Reading an antibody interface with a Bacillales carrier domain

One helical arginine of the target meets both antibody chains, through a salt bridge, packing and hydrogen bonds to backbone. The target is a carrier domain-containing protein from Bacillales, possibly one domain of it, and the binder is an antibody Fv. All structures and effects on binding here are computed predictions, not measurements.

Target: MEKLNNRAGQTILRQVIGVISEQLSQSVVLPEDNFIEIGGDSLAAMKIKTELEAQLSTIVSIESIMLAETIGEFANDLEERVQP

Starting design: VH: EVQLVESGGGLVQPGGSLRLSCAASGFTVKDYDMNWVRQAPGKGLEWVGEITEKTPKGTTHYAESVKGRFTISRDDSKNSLYLQMNSLKTEDTAVYYCAREPFFYDPSGHDIFIIDPWGQGTTVTVSS VL: DIVMTQTPLSLSVTPGQPASISCKSSQSLVDSKIGTALNWVLQKPGQSPQRLIYEASKRFSGVPDRFSGSGSGTDFTLKISRVEAEDVGVYYCMQLLTYITFGQGTKLEIK

This is the structural model for those sequences.
Amino acid sequence: MEKLNNRAGQTILRQVIGVISEQLSQSVVLPEDNFIEIGGDSLAAMKIKTELEAQLSTIVSIESIMLAETIGEFANDLEERVQP
Amino acid sequence: EVQLVESGGGLVQPGGSLRLSCAASGFTVKDYDMNWVRQAPGKGLEWVGEITEKTPKGTTHYAESVKGRFTISRDDSKNSLYLQMNSLKTEDTAVYYCAREPFFYDPSGHDIFIIDPWGQGTTVTVSS
Amino acid sequence: DIVMTQTPLSLSVTPGQPASISCKSSQSLVDSKIGTALNWVLQKPGQSPQRLIYEASKRFSGVPDRFSGSGSGTDFTLKISRVEAEDVGVYYCMQLLTYITFGQGTKLEIK
């Protein structure tokens, strides 16, 4: 199917990056970034958890957001839980 | 510093097979859409195919000229991308580049997609 | 597939003079989520392609400000205000709205 549909759609990584970008007011958030190093804290993690649970219909822990080495790792771990 | 290094090019006869490798450093390959692009001698750039980021599970897409003959795969443990080329034709003679497709989420605008970096290329010659 | 058409295909410029390259797409490259998915790349002699312009008009870091991009929809232009010897090579427009396609390339030479 068309690449436009894939780009216009949401992947879990894109959803994670988008929610983090919005909550931290950071226009550039990369998979290599560490959540804490780019300004994340537990309050932001709580809001991010809430939003991601709503978008993905799955449980997201604040600990998983706060402790991941990178945002890409967090998204990958979340992907493995959501998809077989 | 992000880098891509292709390898595995060489001389092969029509109908033969060859596997190209693309080793990445400075970033995790599975987090990005990755592309193969080729350039025949004296010609322009031609997109060959892609593998999408692992989240969600990656999918592959190919140019019509290579569909059914080429397969893109990824090895996460080696942080590497591969292009398996089968049933090679003389028209497949080219320099093959791998290229990363990052994006930026812009909350005031759009999801911006770019190509950066490009590898140095590896040469495939299909000749009788 | 989106067809990208560049003109001219070859350009010979006196150093210090401006250059202009046109790129037309067979359909609009504007999308409400993706924006304007038009990039320019340069391939210097013997080198791999390198980034110049994204989103039709935005320069990548390290690209000199004598390079400028403009246009929207289907008609795009890359301009070099004063050509230098290091600008020689082949310029490609590239669309990222759908599966990547390239213009034919414009070879820039110094005369």

Numbering runs sequentially along each chain, without an antibody scheme. Binder residues are marked heavy-chain or light-chain; all others belong to the target. Each trial is compared with the template, the best design so far.

Heavy-chain F103, in CDR-H3, rests against target R14 and I17. What is the likely effect of heavy-chain F103Y? A predicted loss in binding, so the template stays. The variant cannot be placed reliably, but the added hydroxyl may be hard to accommodate beside nonpolar I17.

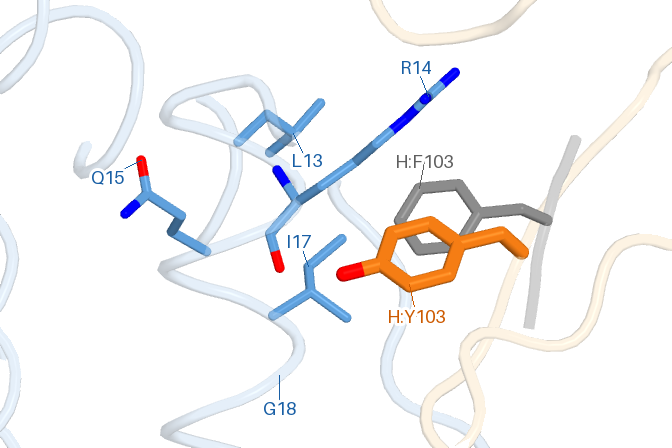
Heavy-chain F103Y, with the old side chain gray, the new one orange, and target residues including L13, R14 and I17 blue. These views use one predicted model apiece and draw its polar contacts as dashes; the text counts only contacts that most of the models share.

Heavy-chain T52, in CDR-H2, grazes K3, while light-chain Y99, in CDR-L3, packs against it. If heavy-chain T52I + light-chain Y99H were the only difference from the template, would binding remain the same? No, it is predicted to fall sharply, and neither replacement is kept. No dependable structure explains the loss, and neither replacement can be blamed alone.

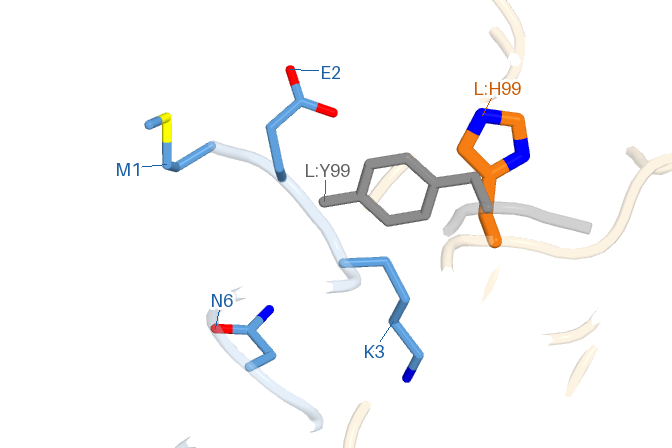
Light-chain Y99H, overlaid on the template's pose, with target M1, E2, K3 and N6.

Heavy-chain D111, in CDR-H3, only brushes Q10. Suppose heavy-chain D111S were present: would this be a poorer binder? No, it is predicted to be a better one, and it becomes the template. The serine makes no lasting contact, but heavy-chain Y105 gains a hydrogen bond to Q10, while heavy-chain E50 stops packing against K3. Removing a carboxylate with no salt bridge to the target may lower the cost of shedding water.

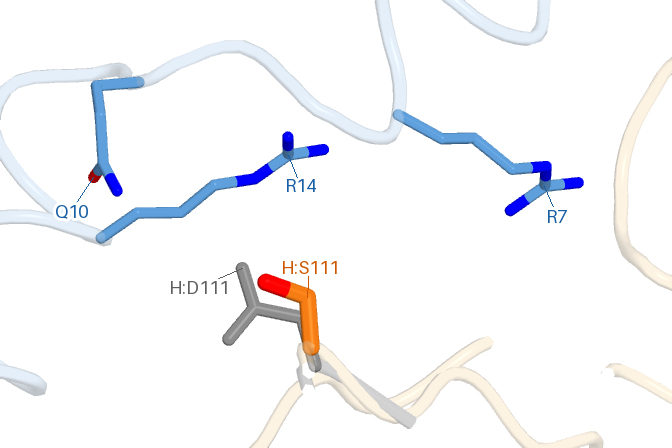
Heavy-chain D111S with target R7, Q10 and R14.

Light-chain Y99 lies against K3. Does light-chain Y99P help or hurt? Neither, by prediction, so the template stands. Proline skims L4 and R7. Heavy-chain D33 gains a salt bridge to R14, perhaps offsetting losses that include the one between heavy-chain E50 and K3. The aromatic ring appears dispensable here.

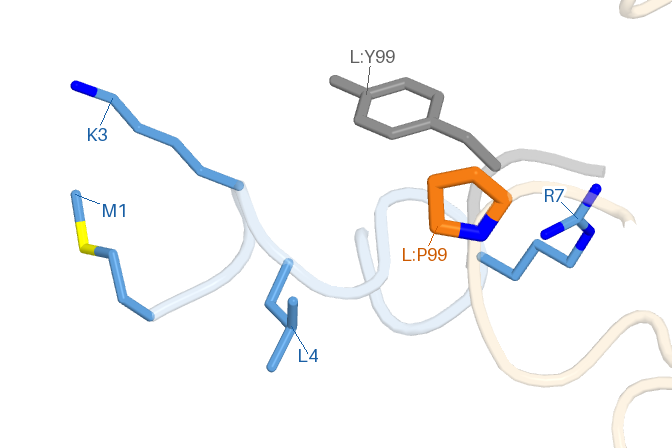
Light-chain Y99P with target M1, K3, L4 and R7.

Heavy-chain S111 has no stable partner on the target. What is the likely effect of heavy-chain S111L? A predicted gain in binding, and it is carried forward. Leucine packs against R14 and heavy-chain F103 reaches L13, although the hydrogen bond to Q10 and a contact with S27 go. Arginine has a hydrocarbon stem beneath its charged tip, which probably suits a nonpolar neighbor longer than serine.

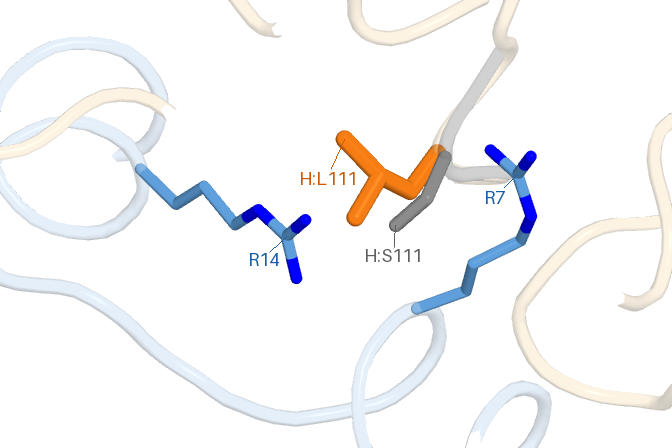
Heavy-chain S111L with target R7 and R14.

Heavy-chain T55, in CDR-H2, lightly touches N76 and E79, and the backbone of light-chain L96, in CDR-L3, hydrogen-bonds to R7. With heavy-chain T55L + light-chain L96N, would binding remain the same? Yes, it is predicted to stay about level, and the pair is not kept. The leucine packs against E79, and the asparagine retains the bond to R7, as a backbone interaction can. Salt bridges form to R7 and R14 while one to K3 and some packing on L4 disappear, so the changes may cancel.

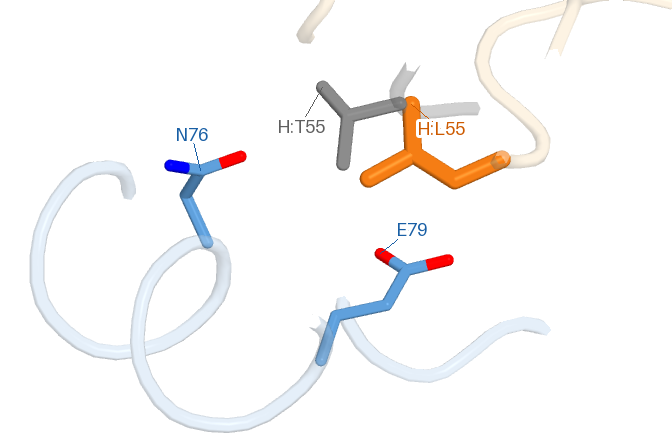
Heavy-chain T55L, with the template overlaid on the variant's pose, beside target N76 and E79.

Heavy-chain P102, in CDR-H3, makes no consistent target contact. Suppose heavy-chain P102Y were present: would binding be poorer? No, it is expected to improve, and this variant becomes the template. The tyrosine lies against L30, and heavy-chain F104 now meets S27. The large ring probably covers nonpolar surface on this target loop that proline cannot reach, and losing proline may also let CDR-H3 adjust.

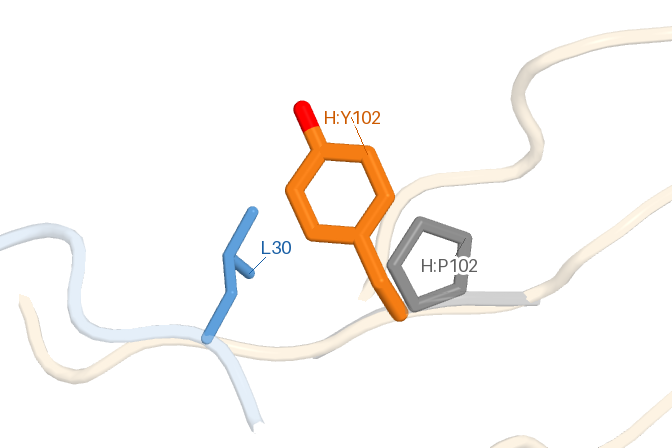
Heavy-chain P102Y with target L30.

Heavy-chain Y105, in CDR-H3, covers I17 and G18 and hydrogen-bonds to the backbone of R14. Does heavy-chain Y105S help or hurt? It hurts predicted binding greatly and is dropped. Serine makes only glancing contact with G18, S21 and S27, and light-chain K33 loses its hydrogen bond to A8. Glycine leaves an open patch on a helix, which a ring can cover and serine is probably too small to fill.

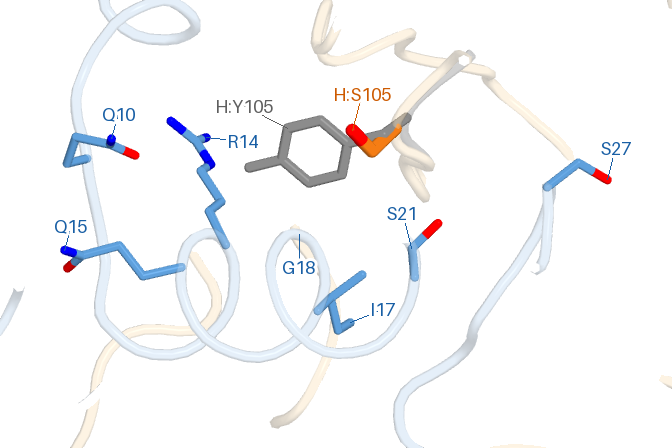
Heavy-chain Y105S with target residues including R14, I17, G18, S21 and S27.

Heavy-chain P56, in CDR-H2, has no regular target contact, while heavy-chain L111 leans on R14. What is the likely effect of heavy-chain P56S + L111I? A computed gain in binding, so both enter the template. Serine just reaches T11, and isoleucine keeps the R14 packing. Heavy-chain K54 gains a salt bridge to E80, and heavy-chain T55 packs against I12 and hydrogen-bonds to the L13 backbone, though some light-chain contacts with R7 and A8 lapse. Removing proline may let CDR-H2 settle closer, but the credit cannot be divided between the replacements.

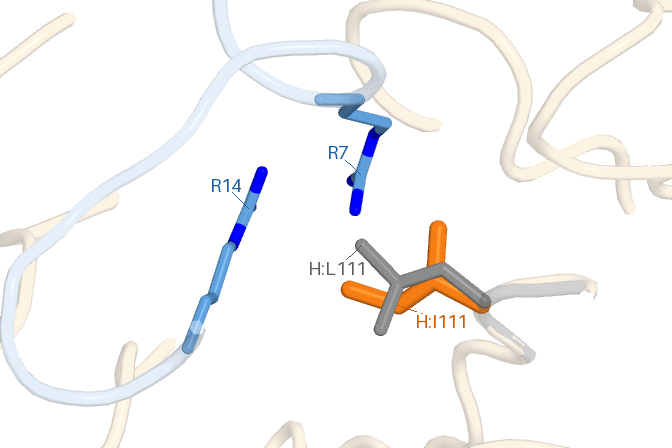
Heavy-chain L111I with target R7 and R14.

Heavy-chain S56 sits at the edge of T11. If heavy-chain S56I were the only difference, would binding remain the same? Yes, roughly, in the prediction, so serine stays. Isoleucine packs against T11, and contacts with A75, A8 and R7 appear elsewhere. Losses including the K3 salt bridge and a hydrogen bond to Q83 may balance them.

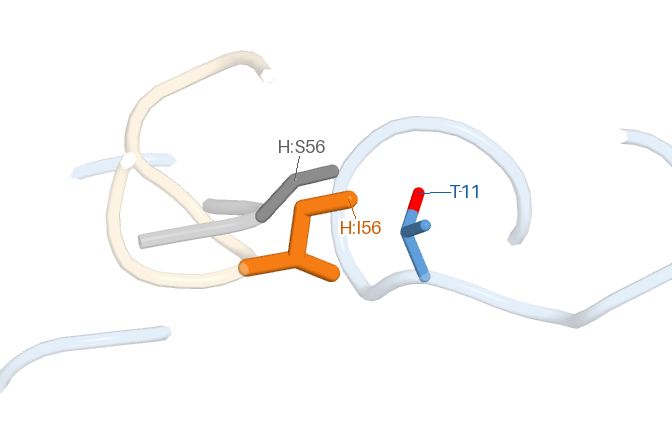
Heavy-chain S56I with target T11.

Heavy-chain Y105 holds I17, G18 and the R14 backbone, and heavy-chain F113, also in CDR-H3, packs against R7 and R14. Suppose heavy-chain Y105R + F113L were present: would this be a poorer binder? Yes, a far poorer one by prediction, and the template is unchanged. The new arginine makes a backbone-to-backbone hydrogen bond with S27, the leucine retains only R7, and heavy-chain I111 loses R14. Salt bridges gained by heavy-chain D33 apparently cannot make up for the lost aromatic packing, although each replacement's share is unknown.

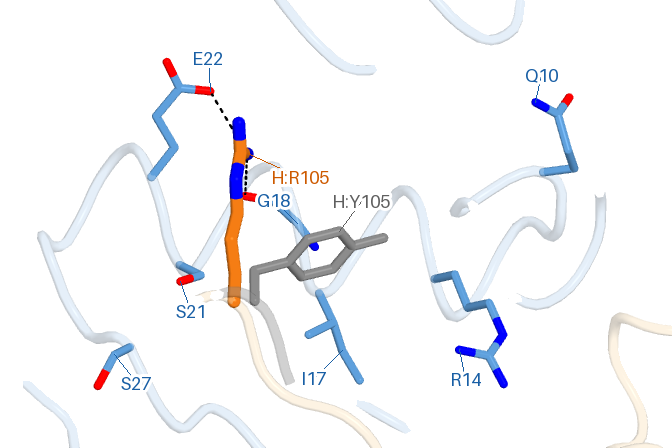
Heavy-chain Y105R with target residues including R14, I17, G18 and S27.

Heavy-chain K54, in CDR-H2, forms a salt bridge with E80. Does heavy-chain K54Q help or hurt? Neither: modelled binding is about the same, and lysine stays. Glutamine rests against N76 instead, and heavy-chain K57 loses its hydrogen bond to Q83. The salt bridge may be worth little, as is common where water competes for the charges.

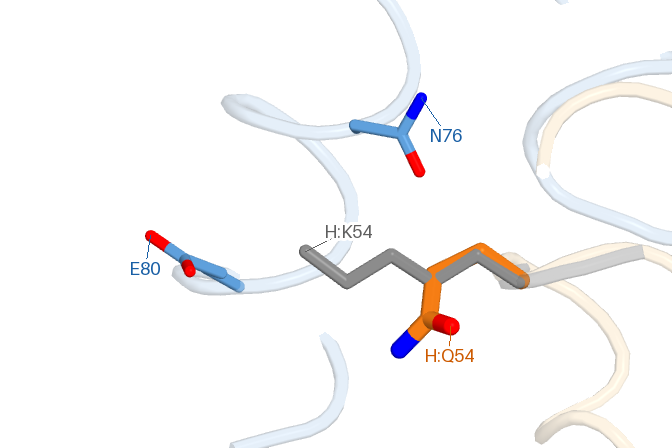
Heavy-chain K54Q with target N76 and E80.

Heavy-chain D31, in CDR-H1, packs against P31, hydrogen-bonds to N76 and sits near the like charge of E32. What is the likely effect of heavy-chain D31S? No real change in predicted binding, so it is not adopted. Serine keeps only the P31 contact. Relief of repulsion plausibly offsets the lost hydrogen bond.

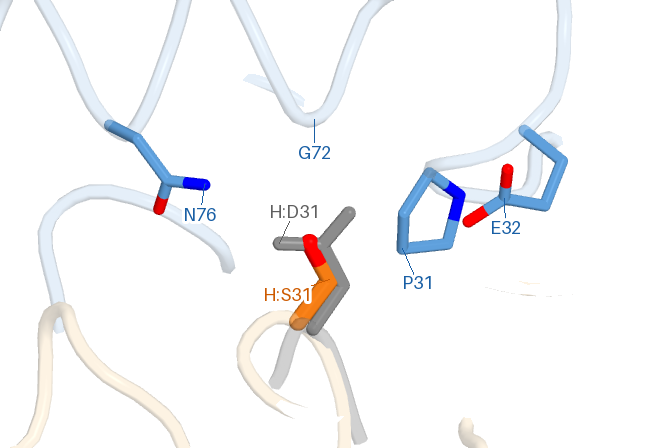
Heavy-chain D31S with target P31, E32, G72 and N76.

Heavy-chain T28, in CDR-H1, hydrogen-bonds through its backbone to E32. With heavy-chain T28I, would binding remain the same? Yes, it is expected to stay much as it is, and threonine remains. Isoleucine has no persistent target contact, but heavy-chain D31 is no longer close to E32. Here too, a lost bond may be traded for less repulsion.

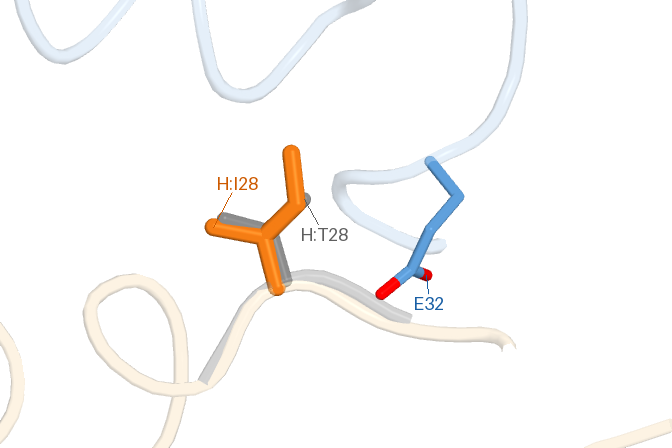
Heavy-chain T28I with target E32.

Heavy-chain E53, in CDR-H2, lies against L13. Suppose heavy-chain E53F were present: would binding be poorer? Yes, it is predicted to be much poorer, and glutamate stays. The ring packs against T11 and L13, but heavy-chain T55 loses both I12 and its bond to the L13 backbone, and heavy-chain K57 loses its salt bridge to E79. The added bulk probably displaces the rest of the loop.

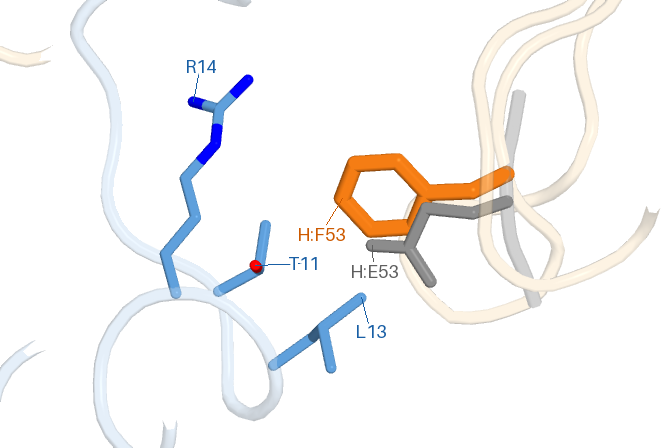
Heavy-chain E53F with target T11, L13 and R14.

The best design of the series comes from the ninth trial. It carries heavy-chain P56S + P102Y + D111I relative to the start and is predicted to bind far better.

Final design: VH: EVQLVESGGGLVQPGGSLRLSCAASGFTVKDYDMNWVRQAPGKGLEWVGEITEKTSKGTTHYAESVKGRFTISRDDSKNSLYLQMNSLKTEDTAVYYCAREYFFYDPSGHIIFIIDPWGQGTTVTVSS VL: DIVMTQTPLSLSVTPGQPASISCKSSQSLVDSKIGTALNWVLQKPGQSPQRLIYEASKRFSGVPDRFSGSGSGTDFTLKISRVEAEDVGVYYCMQLLTYITFGQGTKLEIK

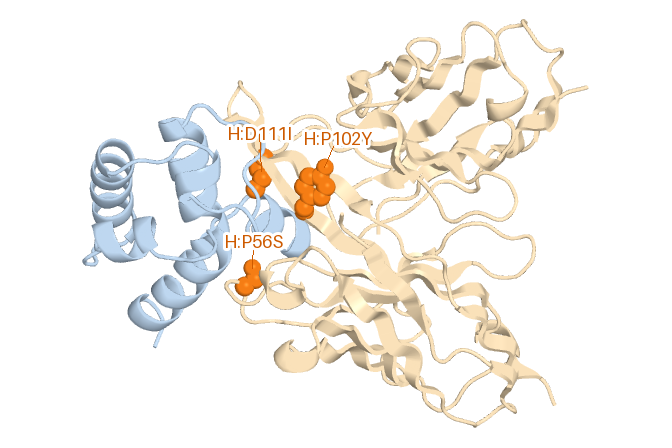
The final complex, with the target pale blue, the binder pale orange and the side chains that differ from the start as orange spheres.

The predictions favor an aromatic, nonpolar CDR-H3 over target L13, R14, I17, G18 and L30. That means tyrosine at heavy-chain 102 and 105, phenylalanine at heavy-chain 103, and leucine or isoleucine at heavy-chain 111. Heavy-chain F113 also looks worth keeping, though it is never replaced alone. Target R7 is held by heavy-chain E101 and the CDR-L3 backbone. In CDR-H2, the favored arrangement keeps heavy-chain E53, with serine or isoleucine at heavy-chain 56.

The predictions are largely indifferent to the replacements tried at heavy-chain 28, 31 and 54. They disfavor an added hydroxyl at heavy-chain 103, a small side chain at heavy-chain 105, aspartate at heavy-chain 111, a bulky ring at heavy-chain 53, and the pairs heavy-chain Y105R + F113L and heavy-chain T52I + light-chain Y99H.